Side-chain substitutions in a minibinder against a Kineosporia DUF4262 protein

The target is a DUF4262 domain-containing protein from Kineosporia. Its binding site combines one face of a helix, a few strand residues and several loops, and presents both nonpolar and acidic side chains.

Target sequence: MCLRCAGWSDAELLAKSRHDIEVHGWGFVHVEGGESAAFTYTVGLTRFHGHPELLVSGLEAEPAAGLLDDLAEDVQGGLRLAEGDRLGEECCPAHQLQLVEVEDPRRLAQAQQIYASSAGLVPALQVVYTDDRGRWPWEPAWAAGHWCQPVFGRPQRP

The binder has 84 residues and meets this site with two helices.

Starting binder sequence: GLGPAERKAVEEELAILYPIENRLAVKKQNFFLEMYRFGSRLHKNPGNEEARRKYDEAARKYAIALAAFEPVYGRVRALEAMLQ

This is the structural model for those sequences.
Amino acid sequence: MCLRCAGWSDAELLAKSRHDIEVHGWGFVHVEGGESAAFTYTVGLTRFHGHPELLVSGLEAEPAAGLLDDLAEDVQGGLRLAEGDRLGEECCPAHQLQLVEVEDPRRLAQAQQIYASSAGLVPALQVVYTDDRGRWPWEPAWAAGHWCQPVFGRPQRP
Amino acid sequence: GLGPAERKAVEEELAILYPIENRLAVKKQNFFLEMYRFGSRLHKNPGNEEARRKYDEAARKYAIALAAFEPVYGRVRALEAMLQ
């Protein structure tokens, strides 16, 4: 059921989102793409687990949320991720993730709206993934396919 | 090289194919990433039957998506080469 279609105001939707996050430990926001790629991010990891929010770009909402949910569960279990961390080596050489600090965390507008404070903005890490040949989005062969994974920070390069 | 009419025809075909290539690339990558997720769970617990089923489903869907993606990718690259 679409709550806005049922007549909910923006304030009521936000209060429900905050409540749901407080009950479940984190939530997700998907920003639809248009001329740029879509992205999805968590809300609540900072508040309830002392960890930057996680963001992924260039994926559809469901797969993006699935990936972020798996990582958020690991964070709840004690995993701490930081800029430059790499994941996925035990699975397959072509399945790699790299964490990149989001330079402008205001992109996570709902996370800021709910949890930013006078102490500062809610920090975020982007989960950057390789393609099915192990290439990173900053490699020339990636961009040739007109498929876009915008990177909202400055990755560490080998 | 290409004359003006031929160049225009190539550019028109590219304009049609670019959104198709993008959509197919995203679908392919979505399923490949699901293989990562469920493959990781299987690596941690090889007896996880749910993860095995989901991995197999993702792998099947990836193979279908890859097969649809590759010819479009190739056609786009060939057309771009004609414009060089």

All structures and changes in binding described here are computed predictions, not measurements. Each trial alters the best design so far and is compared with it.

Trial 1 makes p.Tyr18Arg in binder helix 1, where the tyrosine rests against target His146. The variant's predicted binding parallels that of the starting design, which is retained. Arginine keeps the contact and adds a hydrogen bond to His146, while binder Asn30 loses its packing against target Glu60, so gain and loss may cancel.

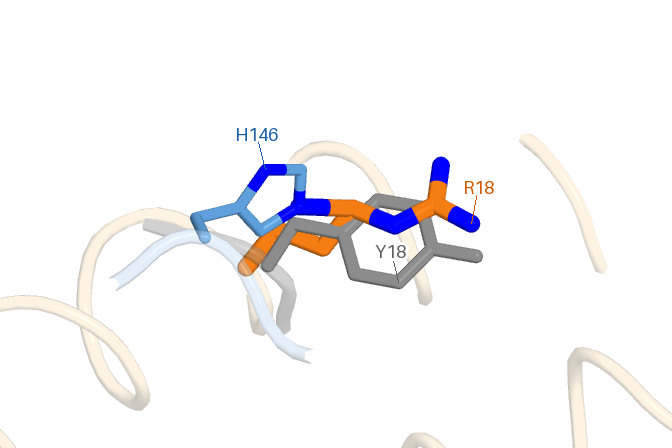
Binder p.Tyr18Arg beside target His146, with the old side chain in gray, the new one in orange and the target residue in blue. Each close-up shows one of several predicted models, with close polar atoms joined by dashes; the text counts only contacts that most of the models share.

Trial 2 makes p.Arg37Lys in helix 1. The arginine lies against target Gly66 and Leu67, hydrogen-bonds to the Gly66 backbone and forms a salt bridge with target Asp70. The substitution is predicted to strongly disfavor complex formation and is dropped. The variant cannot be placed reliably on the target. Lysine preserves the charge, so the loss probably reflects arginine's broad guanidinium group, which can engage a backbone carbonyl and a carboxylate at once.

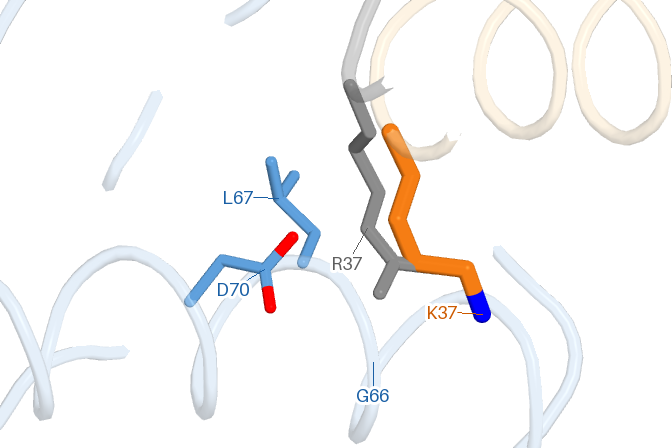
Binder p.Arg37Lys with target Gly66, Leu67 and Asp70.

Trial 3 makes p.Leu66Tyr in helix 2, where the leucine only grazes target Asp132. In the model this seems not to matter for binding, and leucine stays. Tyrosine brushes target Asp132 and Arg133, apparently too lightly for its larger ring to contribute.

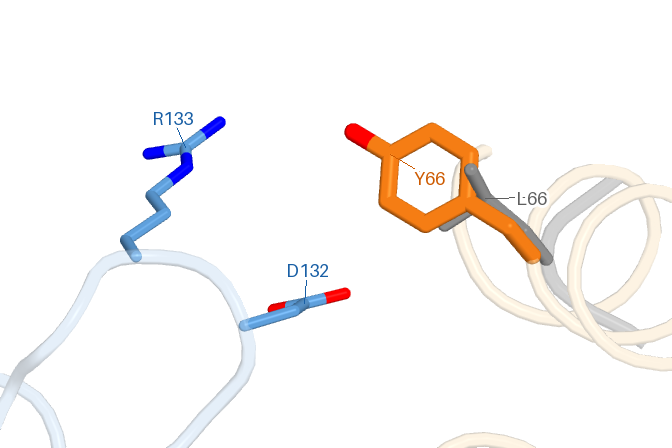
Binder p.Leu66Tyr with target Asp132 and Arg133.

Trial 4 makes p.Arg41Asn in helix 1, replacing another salt-bridge partner of target Asp70. Predicted binding is about level with the best design so far, which keeps its arginine. Asparagine makes no lasting contact with the target. The bridge may be dispensable because binder Arg37 already pairs with the same aspartate.

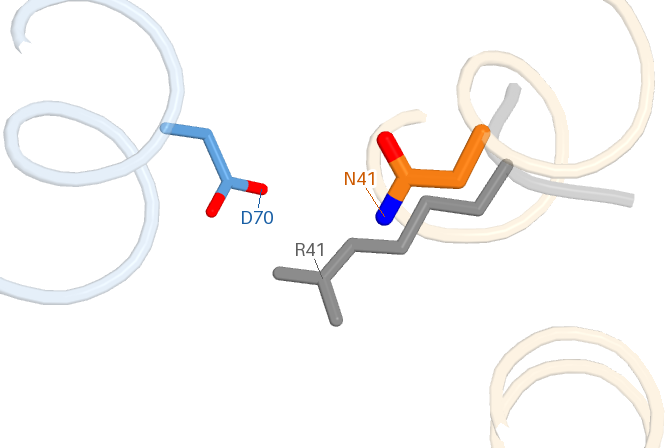
Binder p.Arg41Asn with target Asp70.

Trial 5 makes p.Phe32Leu in helix 1. The phenylalanine sits against target Ala94, His95 and Asp132, and its backbone hydrogen-bonds to His95. Complex formation is expected to be largely unaffected, and phenylalanine remains. Leucine still meets His95 and Asp132 but loses Ala94 and the hydrogen bond. Binder Tyr36 gains contact with target Leu67, while binder Lys28 stops packing against Asp132. A smaller nonpolar group appears sufficient here.

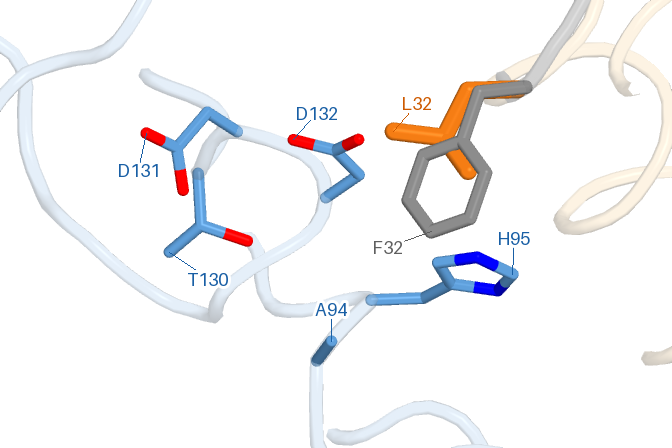
Binder p.Phe32Leu with target Ala94, His95, Thr130, Asp131 and Asp132.

Trial 6 makes p.Leu33Lys in helix 1, where the leucine nestles against target Leu59. In the prediction this seems to hurt binding severely, and it is discarded. No dependable arrangement of the complex emerges. The likely cause is the cost of stripping water from a charged amine to place it against a nonpolar surface.

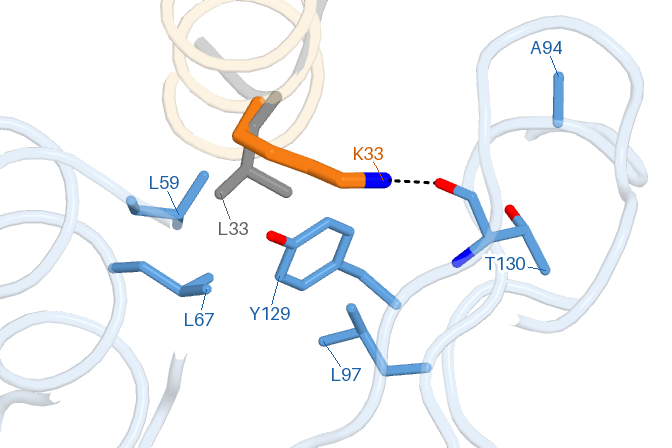
Binder p.Leu33Lys with target Leu59, Leu67, Ala94, Leu97, Tyr129 and Thr130.

Trial 7 makes p.Tyr62His in helix 2, where the tyrosine touches and hydrogen-bonds to target Asp132. The variant outperforms the best design so far in predicted binding and replaces it. Histidine preserves both interactions. Binder Phe32 gains contact with target Asp131 and binder Tyr73 bonds to the backbone of target Ala141, while binder Ala25 and Gln29 lose contact with target Trp147. A shorter hydrogen-bond donor may let the helices settle differently against the loops.

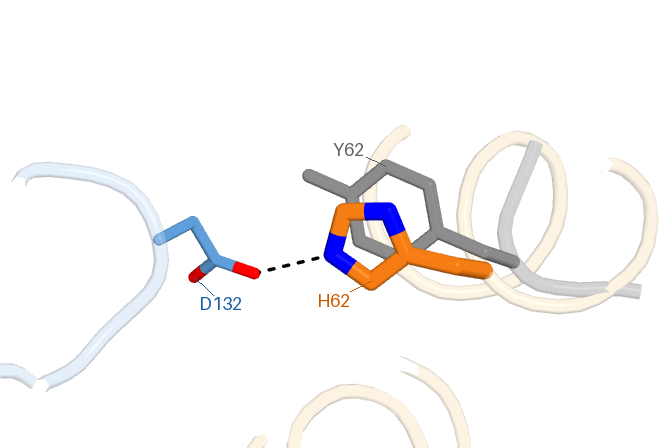
Binder p.Tyr62His with target Asp132.

Trial 8 makes p.Glu70Trp in helix 2, where the glutamate just reaches target Arg133. The computed result is that complex formation is likely unaffected, so glutamate stays. Tryptophan leans against Arg133, but binder Tyr73 loses its bond to target Ala141, which may offset the added packing.

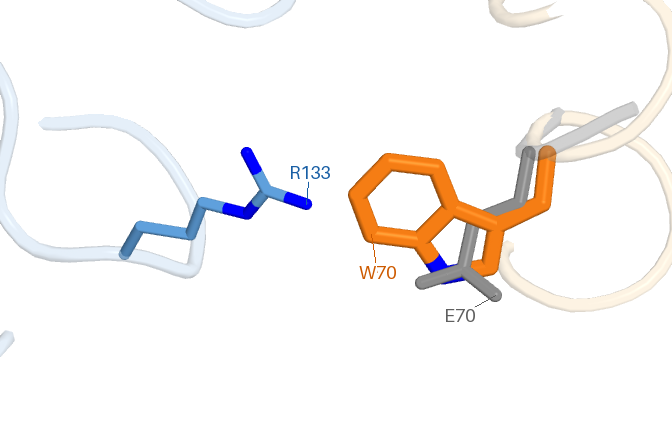
Binder p.Glu70Trp with target Arg133.

Trial 9 makes p.Asn30Ser in helix 1. The asparagine hydrogen-bonds to target Glu60 and rests on target Pro63. As modelled, the substitution seems to help binding, and it is carried forward with p.Tyr62His. Serine contacts both residues and bonds to the Glu60 backbone. Binder Val26 now meets target Gly58 and Leu59, and binder Leu33 reaches target Leu67, although the bond from binder Tyr73 to target Ala141 is lost. The smaller side chain plausibly lets helix 1 sit closer to the nonpolar patch.

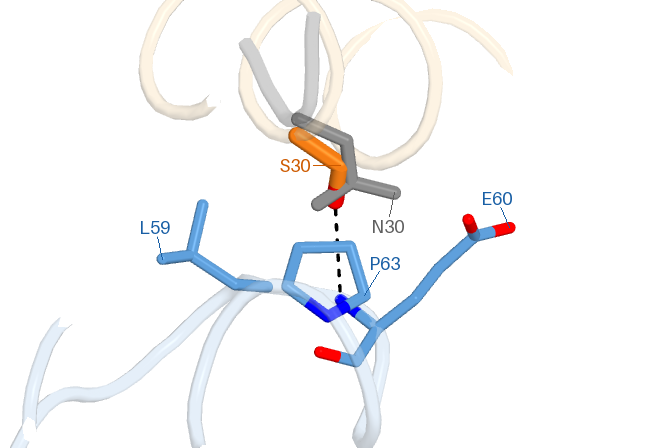
Binder p.Asn30Ser with target Leu59, Glu60 and Pro63.

Trial 10 makes p.Phe69Tyr in helix 2, where the ring covers target Ala143 and Ala144. Predicted binding parallels the best design so far, and phenylalanine is kept. Tyrosine only skims Ala143, which suggests that close packing on these alanines contributes little.

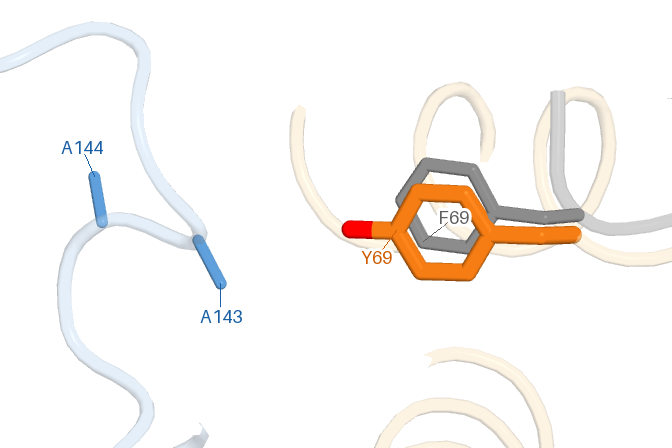
Binder p.Phe69Tyr with target Ala143 and Ala144.

Trial 11 makes p.Lys44Ile in helix 1, where the lysine has a marginal contact with target Asp74. The substitution is predicted to leave complex formation much as it was and is not adopted. Isoleucine finds no steady partner. The charge pair is probably too exposed to water to be worth much.

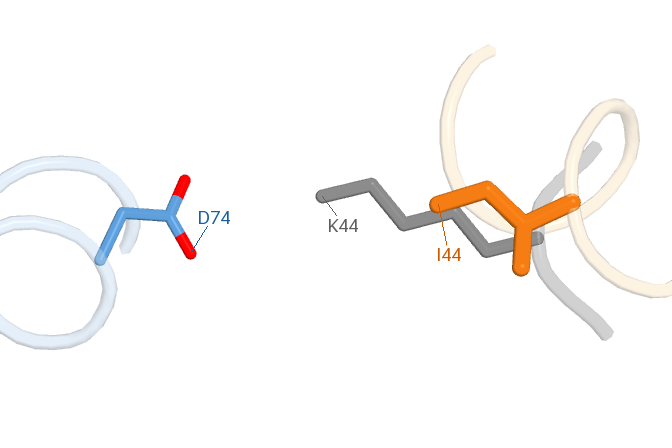
Binder p.Lys44Ile with target Asp74.

Trial 12 makes p.Gln29Asn in helix 1. The glutamine lies against target Tyr129 and Asp131 and hydrogen-bonds to the backbone of target Thr130. In the model this seems to help binding, and the variant becomes the best design so far. Asparagine retains only the Tyr129 contact, so the contacts do not explain the gain. An amide shorter by one methylene may simply fit with less strain.

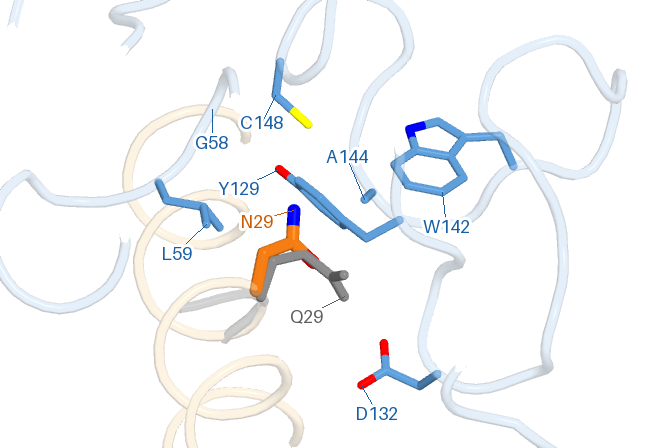
Binder p.Gln29Asn with target Gly58, Leu59, Tyr129, Asp132, Trp142, Ala144 and Cys148.

Trial 13 makes p.Tyr36Trp in helix 1, where the tyrosine sits against target Leu67, His95 and Leu97. The variant's computed binding roughly matches the best design so far, and tyrosine stays. Tryptophan keeps these partners and adds target Leu87, while binder Lys27 forms a salt bridge with target Glu60. Tyrosine may already supply most of the useful burial.

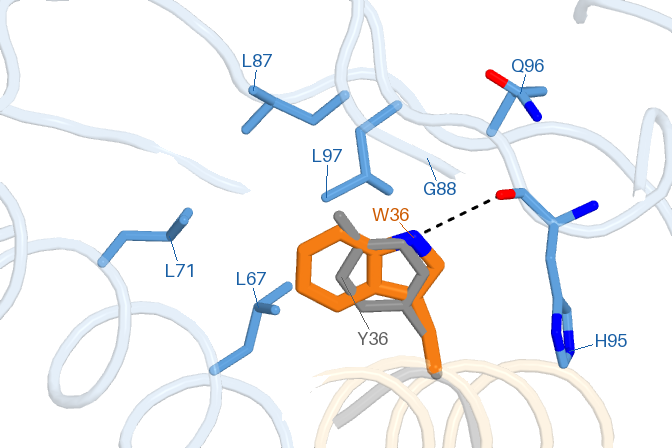
Binder p.Tyr36Trp with target Leu67, Leu71, Leu87, Gly88, His95, Gln96 and Leu97.

Trial 14 makes p.Glu80Ser in helix 2, where the glutamate grazes target His146. Complex formation is expected to be about as favorable as before, and glutamate remains. Serine has no persistent target contact, and binder Asn22 loses its packing against target Trp147. This edge of the interface appears to bear little load.

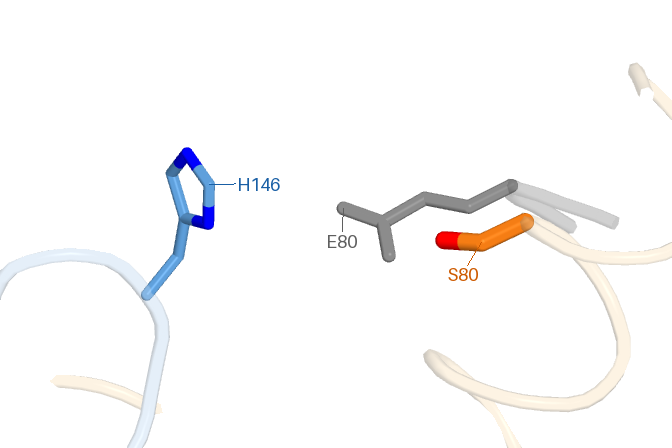
Binder p.Glu80Ser with target His146.

Trial 15 makes p.Arg77Ser in helix 2. The arginine bonds to the backbone of target Ala144 in the starting design, but by now only brushes target His146. The substitution seems not to matter for predicted binding and is set aside. Serine brushes His146 too. Elsewhere, binder Glu21 hydrogen-bonds to that histidine, binder Lys27 pairs with target Glu60, and binder Phe69 meets target Gly145. These additions are perhaps too peripheral to count.

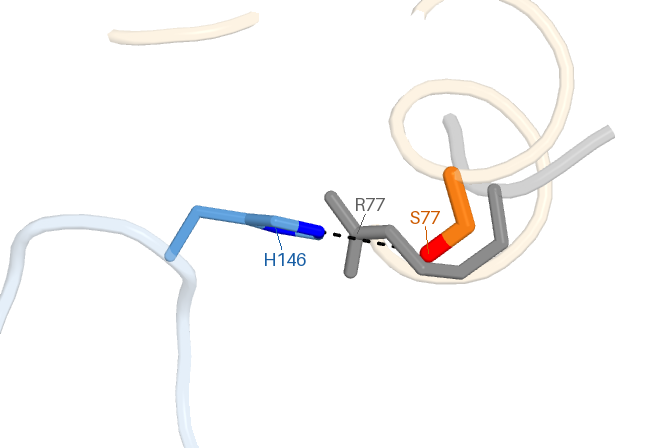
Binder p.Arg77Ser with target His146.

Trial 16 makes p.Met35His in helix 1, where the methionine rests on target His95. Predicted binding is on a par with the best design so far, which keeps methionine. Histidine holds the contact and adds a hydrogen bond to His95. Binder Lys27 pairs with target Glu60, and binder His62 and Leu66 close against target Asp132. The new polar interactions may only repay the cost of displacing water.

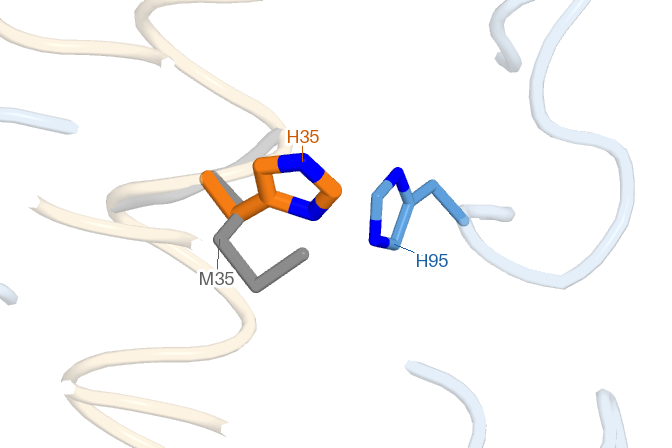
Binder p.Met35His with target His95.

Trial 17 makes p.Tyr73Glu in helix 2, where the tyrosine lies against target Ala143. By prediction, complex formation is likely unaffected, and tyrosine is retained. Glutamate scarcely reaches Ala143, and binder Asn22 loses contact with target Trp147, again suggesting that packing on this loop is dispensable.

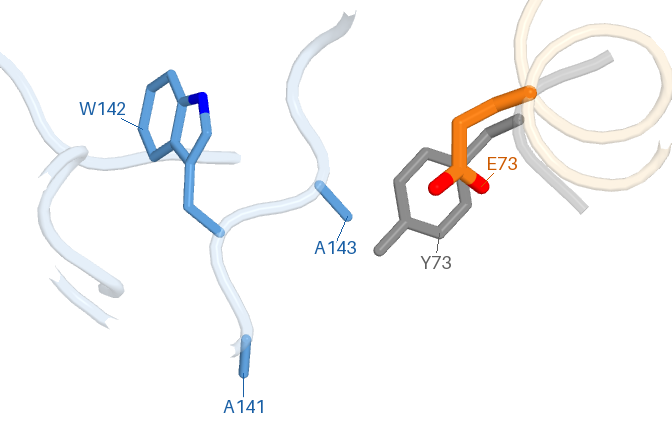
Binder p.Tyr73Glu with target Ala141, Trp142 and Ala143.

The best design overall is p.Gln29Asn/p.Asn30Ser/p.Tyr62His. Its predicted binding is far better than that of the starting design, and its interface is modelled with confidence.

Final binder sequence: GLGPAERKAVEEELAILYPIENRLAVKKNSFFLEMYRFGSRLHKNPGNEEARRKYDEAARKHAIALAAFEPVYGRVRALEAMLQ

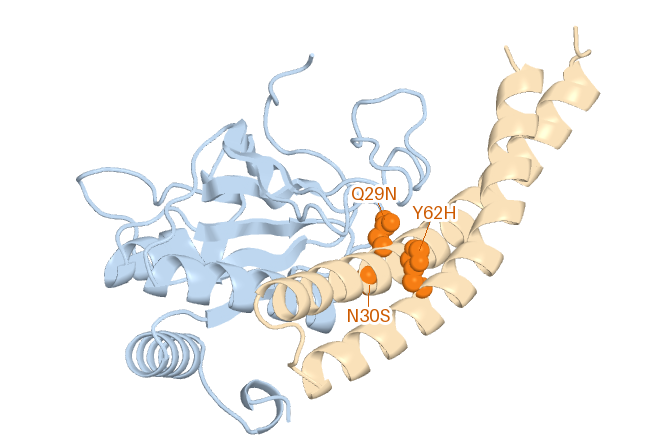
The whole final complex, with the target in pale blue, the binder in pale orange and the side chains of p.Gln29Asn/p.Asn30Ser/p.Tyr62His as orange spheres.

The predictions favor an interface carried mainly by binder helix 1. Position 33 calls for a nonpolar side chain such as leucine, facing target Leu59, Leu67 and Tyr129. Position 37 calls for arginine, linking the backbone of target Gly66 with target Asp70. Short polar residues are preferred nearby, with asparagine at binder position 29 against target Tyr129 and serine at position 30 bonded to the backbone of target Glu60. On helix 2, histidine is favored over tyrosine at position 62, opposite target Asp132.

Binder position 32 accepts phenylalanine or leucine, and position 36 tyrosine or tryptophan. The single substitutions tried at binder positions 18, 35, 41, 44, 66, 69, 70, 73, 77 and 80 make little predicted difference, even when they add contacts. What the predictions warn against is lysine at either anchor, where it brings a charge into the nonpolar patch at position 33 and matches arginine's charge without its shape at position 37.